Fitting a helical minibinder to a bacterial response regulator

A protein surface that mixes oily and charged groups sets a binder two tasks at once: it must cover the nonpolar side chains without leaving polar groups buried and unpaired. The site considered here, on a two-component system response regulator from Rhodospirillales, is such a surface. Phenylalanines and a methionine lie among acidic, basic and amide side chains, where a helix runs through a short loop into a strand. All structures and effects on binding described here come from computation, and none is measured.

The target sequence, which may be one domain of the protein: MAEYDLSQIKVLVAEDYAPMRKLLGQILFELNVADFQMVTSGKEAIDFLEEYHADLILVDNIMEPIDGTELTRLVRAGKTPADRNIPIIMVSGETSKDLIINARDAGVNEFLAKPISTRMVYQRFLNIIENPRSFVQTDEFYGPDRRRRQMRFPGLDRRRQGYAYPGPAASAAGAST

The starting binder, 71 residues long: DEELLQLGKRVVQLHANMYGFDADALKAFFETRFRAFQKKIADEKDPDKRMMKIFKFMFRFIKMIMALAAQ

Co-folded model of the target and the binder:
Amino acid sequence: MAEYDLSQIKVLVAEDYAPMRKLLGQILFELNVADFQMVTSGKEAIDFLEEYHADLILVDNIMEPIDGTELTRLVRAGKTPADRNIPIIMVSGETSKDLIINARDAGVNEFLAKPISTRMVYQRFLNIIENPRSFVQTDEFYGPDRRRRQMRFPGLDRRRQGYAYPGPAASAAGAST
Amino acid sequence: DEELLQLGKRVVQLHANMYGFDADALKAFFETRFRAFQKKIADEKDPDKRMMKIFKFMFRFIKMIMALAAQ
Repeated sequence: MAEYDLSQIKVLVAEDYAPMRKLLGQILFELNVADFQMVTSGKEAIDFLEEYHADLILVDNIMEPIDGTELTRLVRAGKTPADRNIPIIMVSGETSKDLIINARDAGVNEFLAKPISTRMVYQRFLNIIENPRSFVQTDEFYGPDRRRRQMRFPGLDRRRQGYAYPGPAASAAGAST
Repeated sequence: DEELLQLGKRVVQLHANMYGFDADALKAFFETRFRAFQKKIADEKDPDKRMMKIFKFMFRFIKMIMALAAQ
């Protein structure tokens, strides 16, 4: 089974806590995500999307101004420069059912509970690639179909052109956490 | 910066093993280049901008290893 080459995807990270930005950068580096950018609020994310054509957003749920849920709603409503269908992964220290439901209702594709690891992030990238959900548009909602979705992830349609990244195996070499 | 140096060395080790290069030699070369780069960006006071410059440096080094392996 071919491994996915993540070096071509553009990842925007929105996180206002500096140690977490450092951890996410370390994780993305280990995954060979060579093109990523970091912002510290939902407002900064919106501003930065004018010039950074992100393929995926990693967003914390707590930020100001504009938190992760509201950023997601704005993206799905077409009120940002980002593709309305852009994959969004929410990272949260809270795992209540209400939070997860609210995130899904806002249009989040995947959810990560802190503490996070390289393996957890890789698995969420795989889930997006391998389990696409159809997007649904009504007057009240635009976002991943909570039933199913088919989406092409731009950088990964070219997997036959590059070397496959080996992934975050549990081998001693290159392992983290 | 030291945490990033150790991360870079681990990833260099991974790529050296994957492509059959001398891992100890590549890690030593990486560390030398890393230290020179640290001095080059010593005037960057914003911790986030400094961190991102270091990640860019490390990716360029890994890209070099991958290019050598493809030859």

The binder meets the site with its first and third helices. Its L7, V11, F55, M58, F59 and I62 gather around target F29, while its E3, R10 and D48 form salt bridges with target K22, E30 and R21, respectively. Each trial mutates the best design so far, called the template, and is compared with it.

What happens with L to F at position 4, in the binder's first helix?

Prediction: The mutation is predicted to improve binding. L4 rests against target K22 and Q26, whereas F4 rests against K22 alone. An aromatic ring may cover the lysine's hydrocarbon stem well, but the contacts do not clearly explain the gain. F4 joins the template.

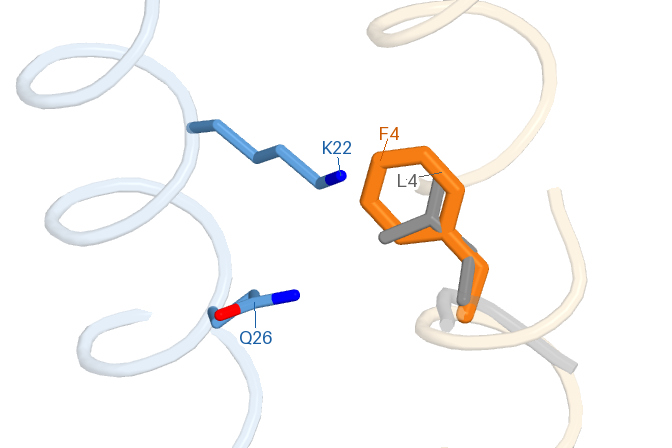
L to F at binder position 4 beside target K22 and Q26, with the old side chain gray, the new one orange and target residues blue. These views use one predicted model apiece and draw its polar contacts as dashes; some don't hold up in repeat predictions, and the text doesn't count them.

How does the binder respond to F to Q at position 59, in its third helix?

Prediction: This is computed to be strongly unfavorable. F59 lies across target F29, N32, V33, A34 and F36, and with glutamine there the binder has no reliable placement. In this template, a smaller, polar side chain apparently cannot make up for the ring's packing. F59 stays.

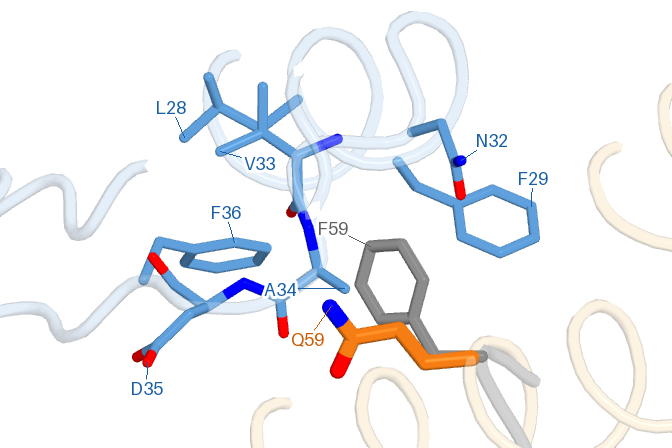
F to Q at position 59, overlaid on the template's pose near target F29, A34 and F36.

What about M to Y at position 52, F to S at position 55 and F to W at position 59?

Prediction: Together they are predicted to destabilize the complex severely. In the template, all three residues touch target F36, and F55 also covers target G25, Q26 and F29. The variant has no dependable binding geometry. Serine could leave a hollow while the larger rings crowd the strand, but these effects cannot be separated. The template is unchanged.

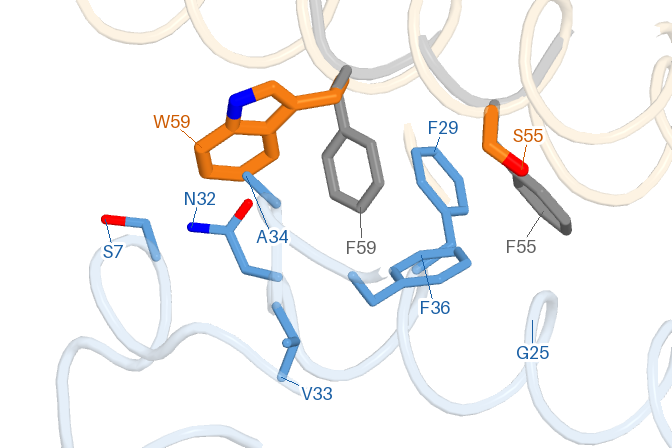
F to W at position 59 and F to S at position 55, overlaid on the template's pose near target G25, F29 and F36.

What follows from M to Y at position 51, F to S at position 55 and M to V at position 58?

Prediction: The set is predicted to impair binding greatly. Binder M51 lies against target R21, K22 and M38, and M58 against target F29. With these and F55 replaced, the docking becomes uncertain. The serine shared with the previous trial is a suspect, though it is never tested alone. None of the three is kept.

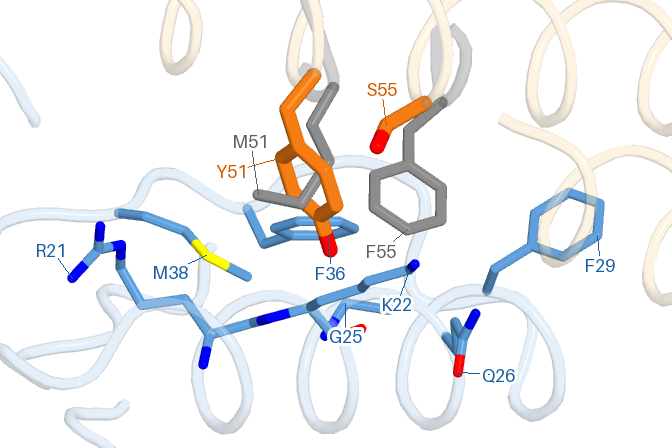
F to S at position 55 and M to Y at position 51, overlaid on the template's pose near target R21, K22, F29 and M38.

What does H to F at position 15, in the first helix, do?

Prediction: A large destabilization of the complex is predicted. H15 makes no lasting contact with the target, yet the F15 variant cannot be placed with confidence. No lost contact accounts for this, and the template keeps H15.

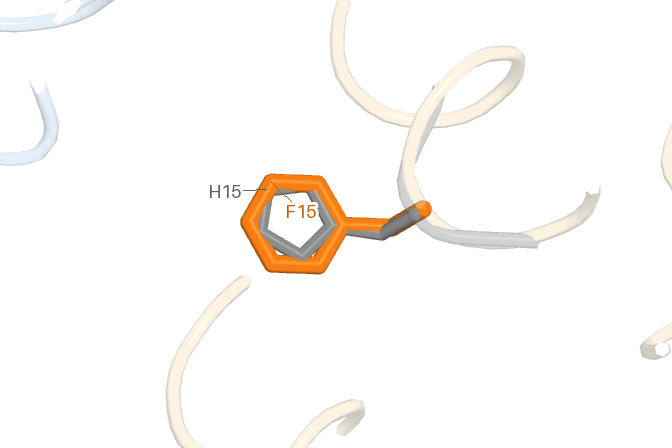
H to F at position 15, overlaid on the template's pose, with no target residue close enough to draw.

How does R to A at position 10 play out?

Prediction: It is computed to be highly unfavorable. Binder R10 forms a salt bridge with target E30, and alanine has neither the charge nor the reach to replace it. No clear bound arrangement remains, suggesting that this pair helps position the first helix. R10 is retained.

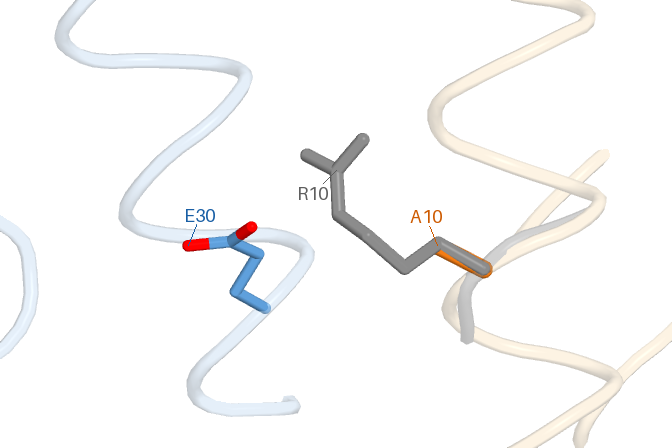
R to A at position 10, overlaid on the template's pose beside target E30.

What is the effect of M to K at position 18?

Prediction: Binding is predicted to stay about the same. M18 has no persistent target contact, and K18 only grazes Y165 near the target's C terminus. The added charge seems to find little to interact with, and the template keeps M18.

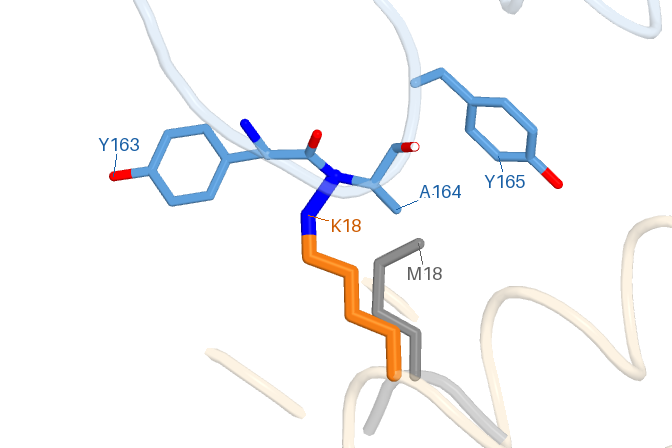
M to K at position 18, with target Y163, A164 and Y165.

What happens with R to E at position 10, F to Y at position 59 and I to M at position 62?

Prediction: The combination is predicted to impair binding sharply. It alters the binder's partner for target E30 and two residues that lie against target F29, and its placement is unresolved. E10 would face a like charge, which fits the result with alanine, but the other mutations may contribute too. All three are dropped.

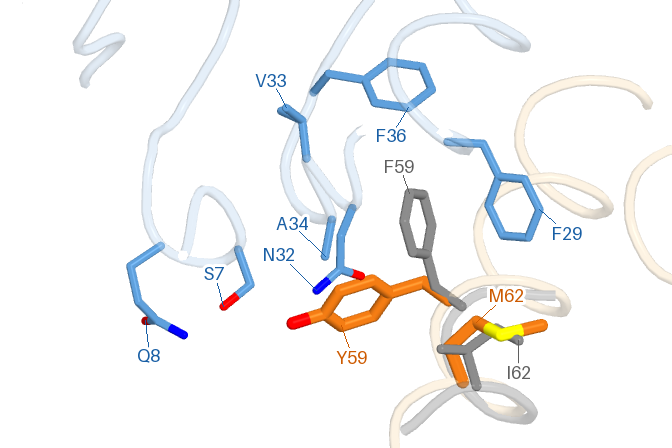
F to Y at position 59 and I to M at position 62, overlaid on the template's pose near target F29, A34 and F36.

What about L to N at position 14, F to Q at position 59 and L to K at position 68?

Prediction: These mutations are predicted to stabilize the complex greatly. Where L14 has no regular contact, N14 hydrogen-bonds to target N32. Q59 covers less of the target than F59, but still lies against target F29 and F36 and adds a hydrogen bond to the F36 backbone. Position 68 stays clear of the target with either side chain.

The binder also shifts. Its H15 now meets target N32, D48 meets target A18, and F55 meets target K22. Meanwhile, binder M52, F55 and I62 lose touch with target F36, Q26 and F29, respectively.

Glutamine at 59 is strongly unfavorable alone in this same template, so its value depends on at least one companion mutation. Plausibly, the two amides support a position in which both find hydrogen-bond partners. All three mutations enter the template.

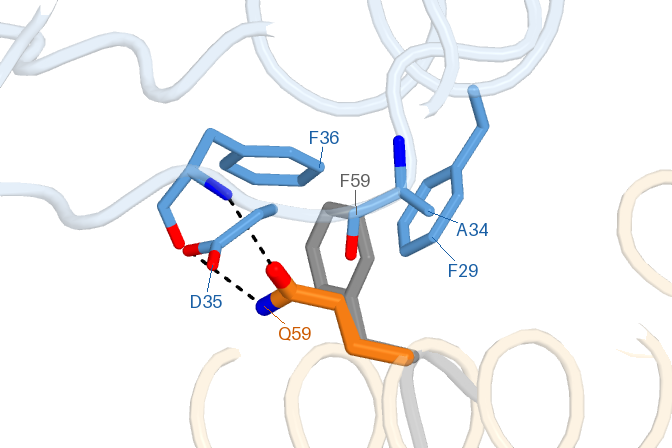
F to Q at position 59, with the old binder overlaid on the new pose near target F29, A34, D35 and F36.

What does H to F at position 15 do in this template?

Prediction: Here it is computed to be favorable. H15 lies against target N32, while F15 reaches both N32 and S7, and binder I62 regains contact with target F29. The earlier shift has brought position 15 to the interface, which probably gives the ring a surface to cover that it lacked before. F15 is carried forward.

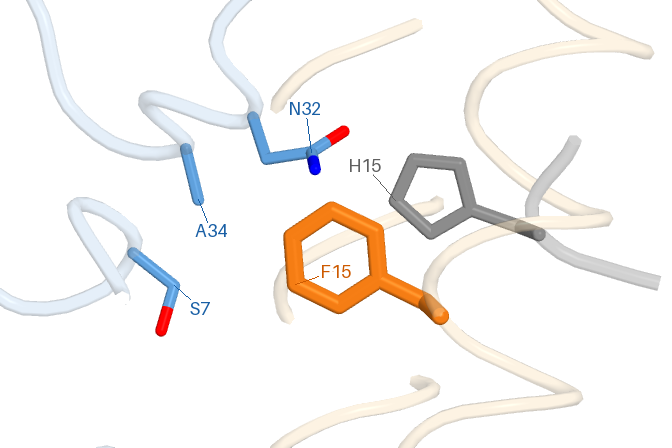
H to F at position 15, with target S7, N32 and A34.

How does the binder respond to M to L at position 18, F to M at position 55 and K to A at position 63?

Prediction: A major impairment of binding is predicted. M18 brushes target D5 and N32, and L18 only D5. M55 keeps target G25 and F29 but gives up K22 and M38, and A63 loses the lysine's salt bridge to target D35. The binder moves, also breaking its contacts from E3 to target Q26, M51 to target R21 and M66 to target A34. Thinner packing and the missing charge pair could both matter. The template stands.

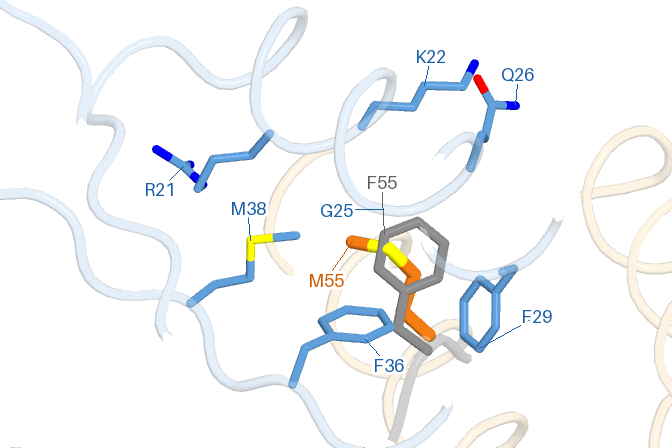
F to M at position 55, with target K22, G25, F29 and M38.

What follows from F to A at position 15, M to I at position 18 and D to N at position 48?

Prediction: This trio is computed to be very unfavorable. A15 no longer reaches target S7 or N32, and I18 loses methionine's faint contacts. N48 still touches target A18 but, being neutral, cannot keep the salt bridge to target R21. The hydrogen bonds from binder E3 and N14 also disappear, as does the contact between M66 and target A34. No single mutation can be blamed, and none is adopted.

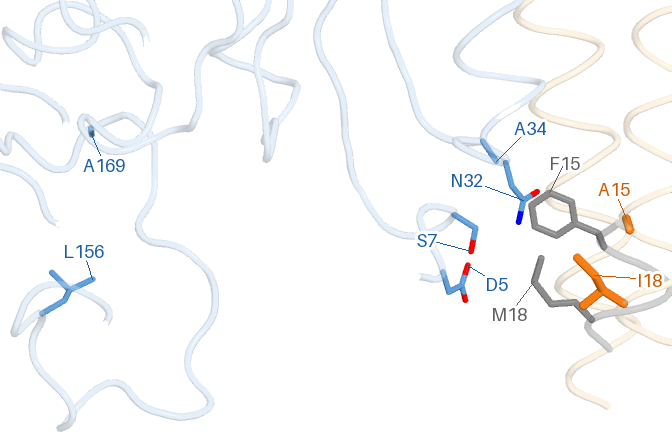
M to I at position 18 and F to A at position 15, with target D5, S7, N32 and A34.

What is the effect of Q to K at position 6, in the first helix?

Prediction: The mutation is predicted to destabilize the complex. Neither side chain makes sustained contact with the target, so the contacts leave the result unexplained. Q6 remains.

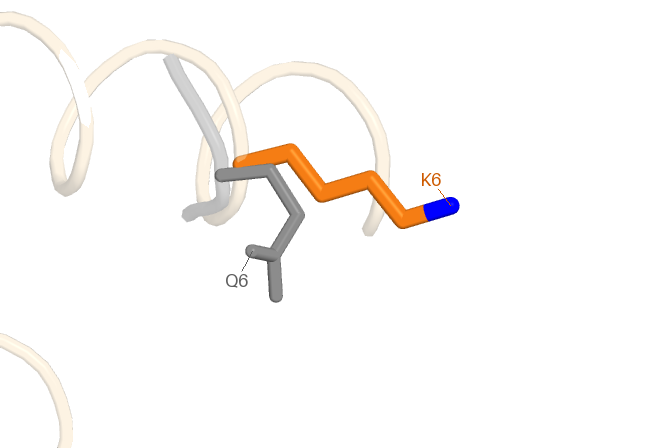
Q to K at position 6, with no target residue close enough to draw.

What happens with F to E at position 29, F to H at position 37 and Q to E at position 38, all in the binder's second helix?

Prediction: Binding is predicted to improve. None of these binder residues engages the target before or after mutation. The helix becomes less oily and more acidic, which might affect the binder's fold or overall electrostatics, but the contacts offer no explanation. All three pass into the template.

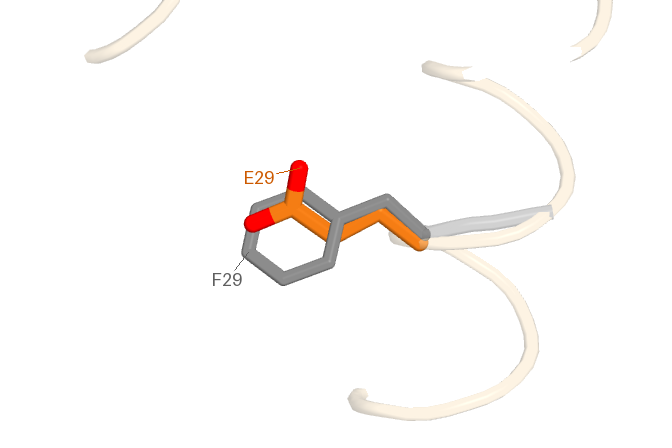
F to E at binder position 29, with the old binder overlaid on the new pose and no target residue close enough to draw.

How does V to A at position 11 play out?

Prediction: It is predicted to destabilize the complex substantially. V11 sits against target F29, which alanine scarcely reaches. Binder F4 also loses target Q26, and both L7 and R10 lose target E30. Valine's branched side chain appears to seat the first helix so that its neighbors can make their own contacts. V11 is kept.

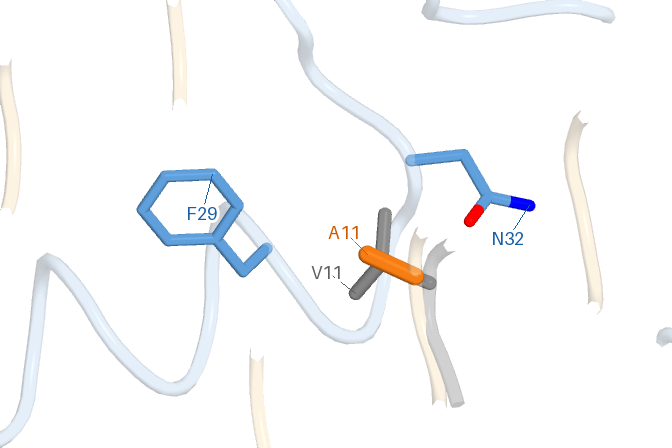
V to A at position 11, with target F29 and N32.

What about M to Y at position 51, F to L at position 55 and Q to L at position 59?

Prediction: The computed effect is strongly unfavorable, and the variant has no well-defined place on the target. In the template, M51 covers target R21 and K22, F55 spans the target's helix and strand, and Q59 bonds to the backbone of target F36. Leucine cannot make that hydrogen bond, though this is only one possible cause. The template is unaltered.

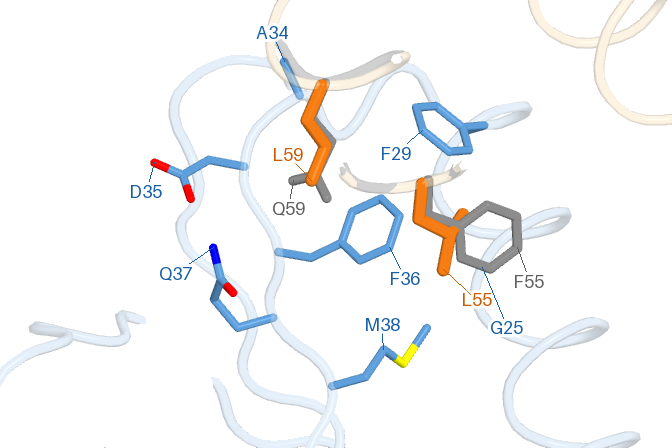
F to L at position 55 and Q to L at position 59, with target G25, F29, F36 and M38.

What does F to L at position 55 do by itself?

Prediction: Leucine is predicted to impair binding severely. F55 contacts target K22, G25, F29, F36 and M38, whereas L55 retains only F29. Binder K56 loses its hydrogen bond to target Q37, and I62 leaves target F29 and A34. Being hydrophobic seems insufficient here: a broad ring probably fills the space over the glycine in a way that leucine cannot. F55 stays.

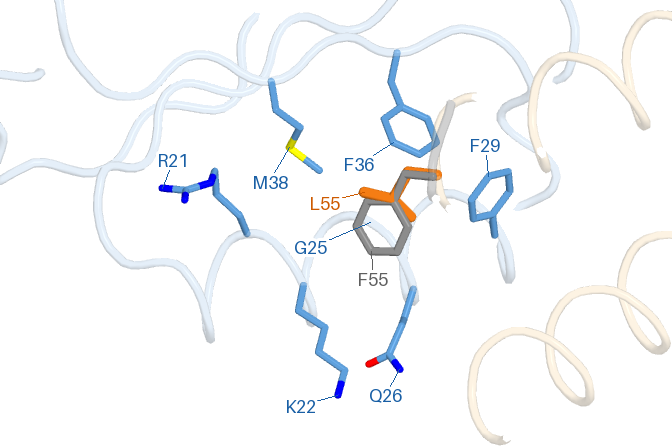
F to L at position 55, with target K22, G25, F29, F36 and M38.

The best design overall is the template obtained by mutating the second helix. It differs from the start by F4, N14, F15, E29, H37, E38, Q59 and K68, has a confidently modelled interface, and is predicted to bind far better.

Its sequence: DEEFLQLGKRVVQNFANMYGFDADALKAEFETRFRAHEKKIADEKDPDKRMMKIFKFMQRFIKMIMAKAAQ

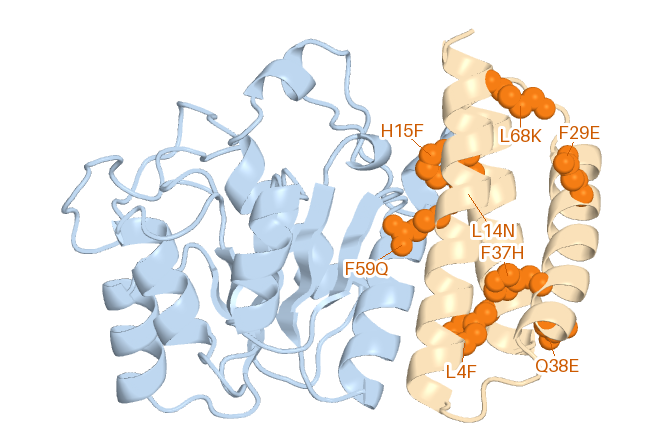
The final complex, with the target pale blue, the binder pale orange and side chains that differ from the start shown as orange spheres.

For this target, the predictions favor a close-fitting nonpolar center around its F29. Binder F55 and V11 have the clearest support, since shrinking either alone is strongly unfavorable, and L7, M58 and I62 complete the cluster. Toward the edges, phenylalanine is favored at binder position 4, against target K22 and Q26, and at position 15 once that position faces target S7 and N32.

Around this center, the predictions favor paired polar groups. Binder R10 opposite target E30 is supported by a single mutation. Binder E3, D48 and K63 pair with target K22, R21 and D35, respectively, though none is tested alone. Amides at binder positions 14 and 59 bond to target N32 and the F36 backbone, and are favored as a set with K68. The predictions argue against smaller side chains at 11 and 55, against removing the positive charge at 10, and against introducing Q59 or F15 without the mutations that reposition the binder.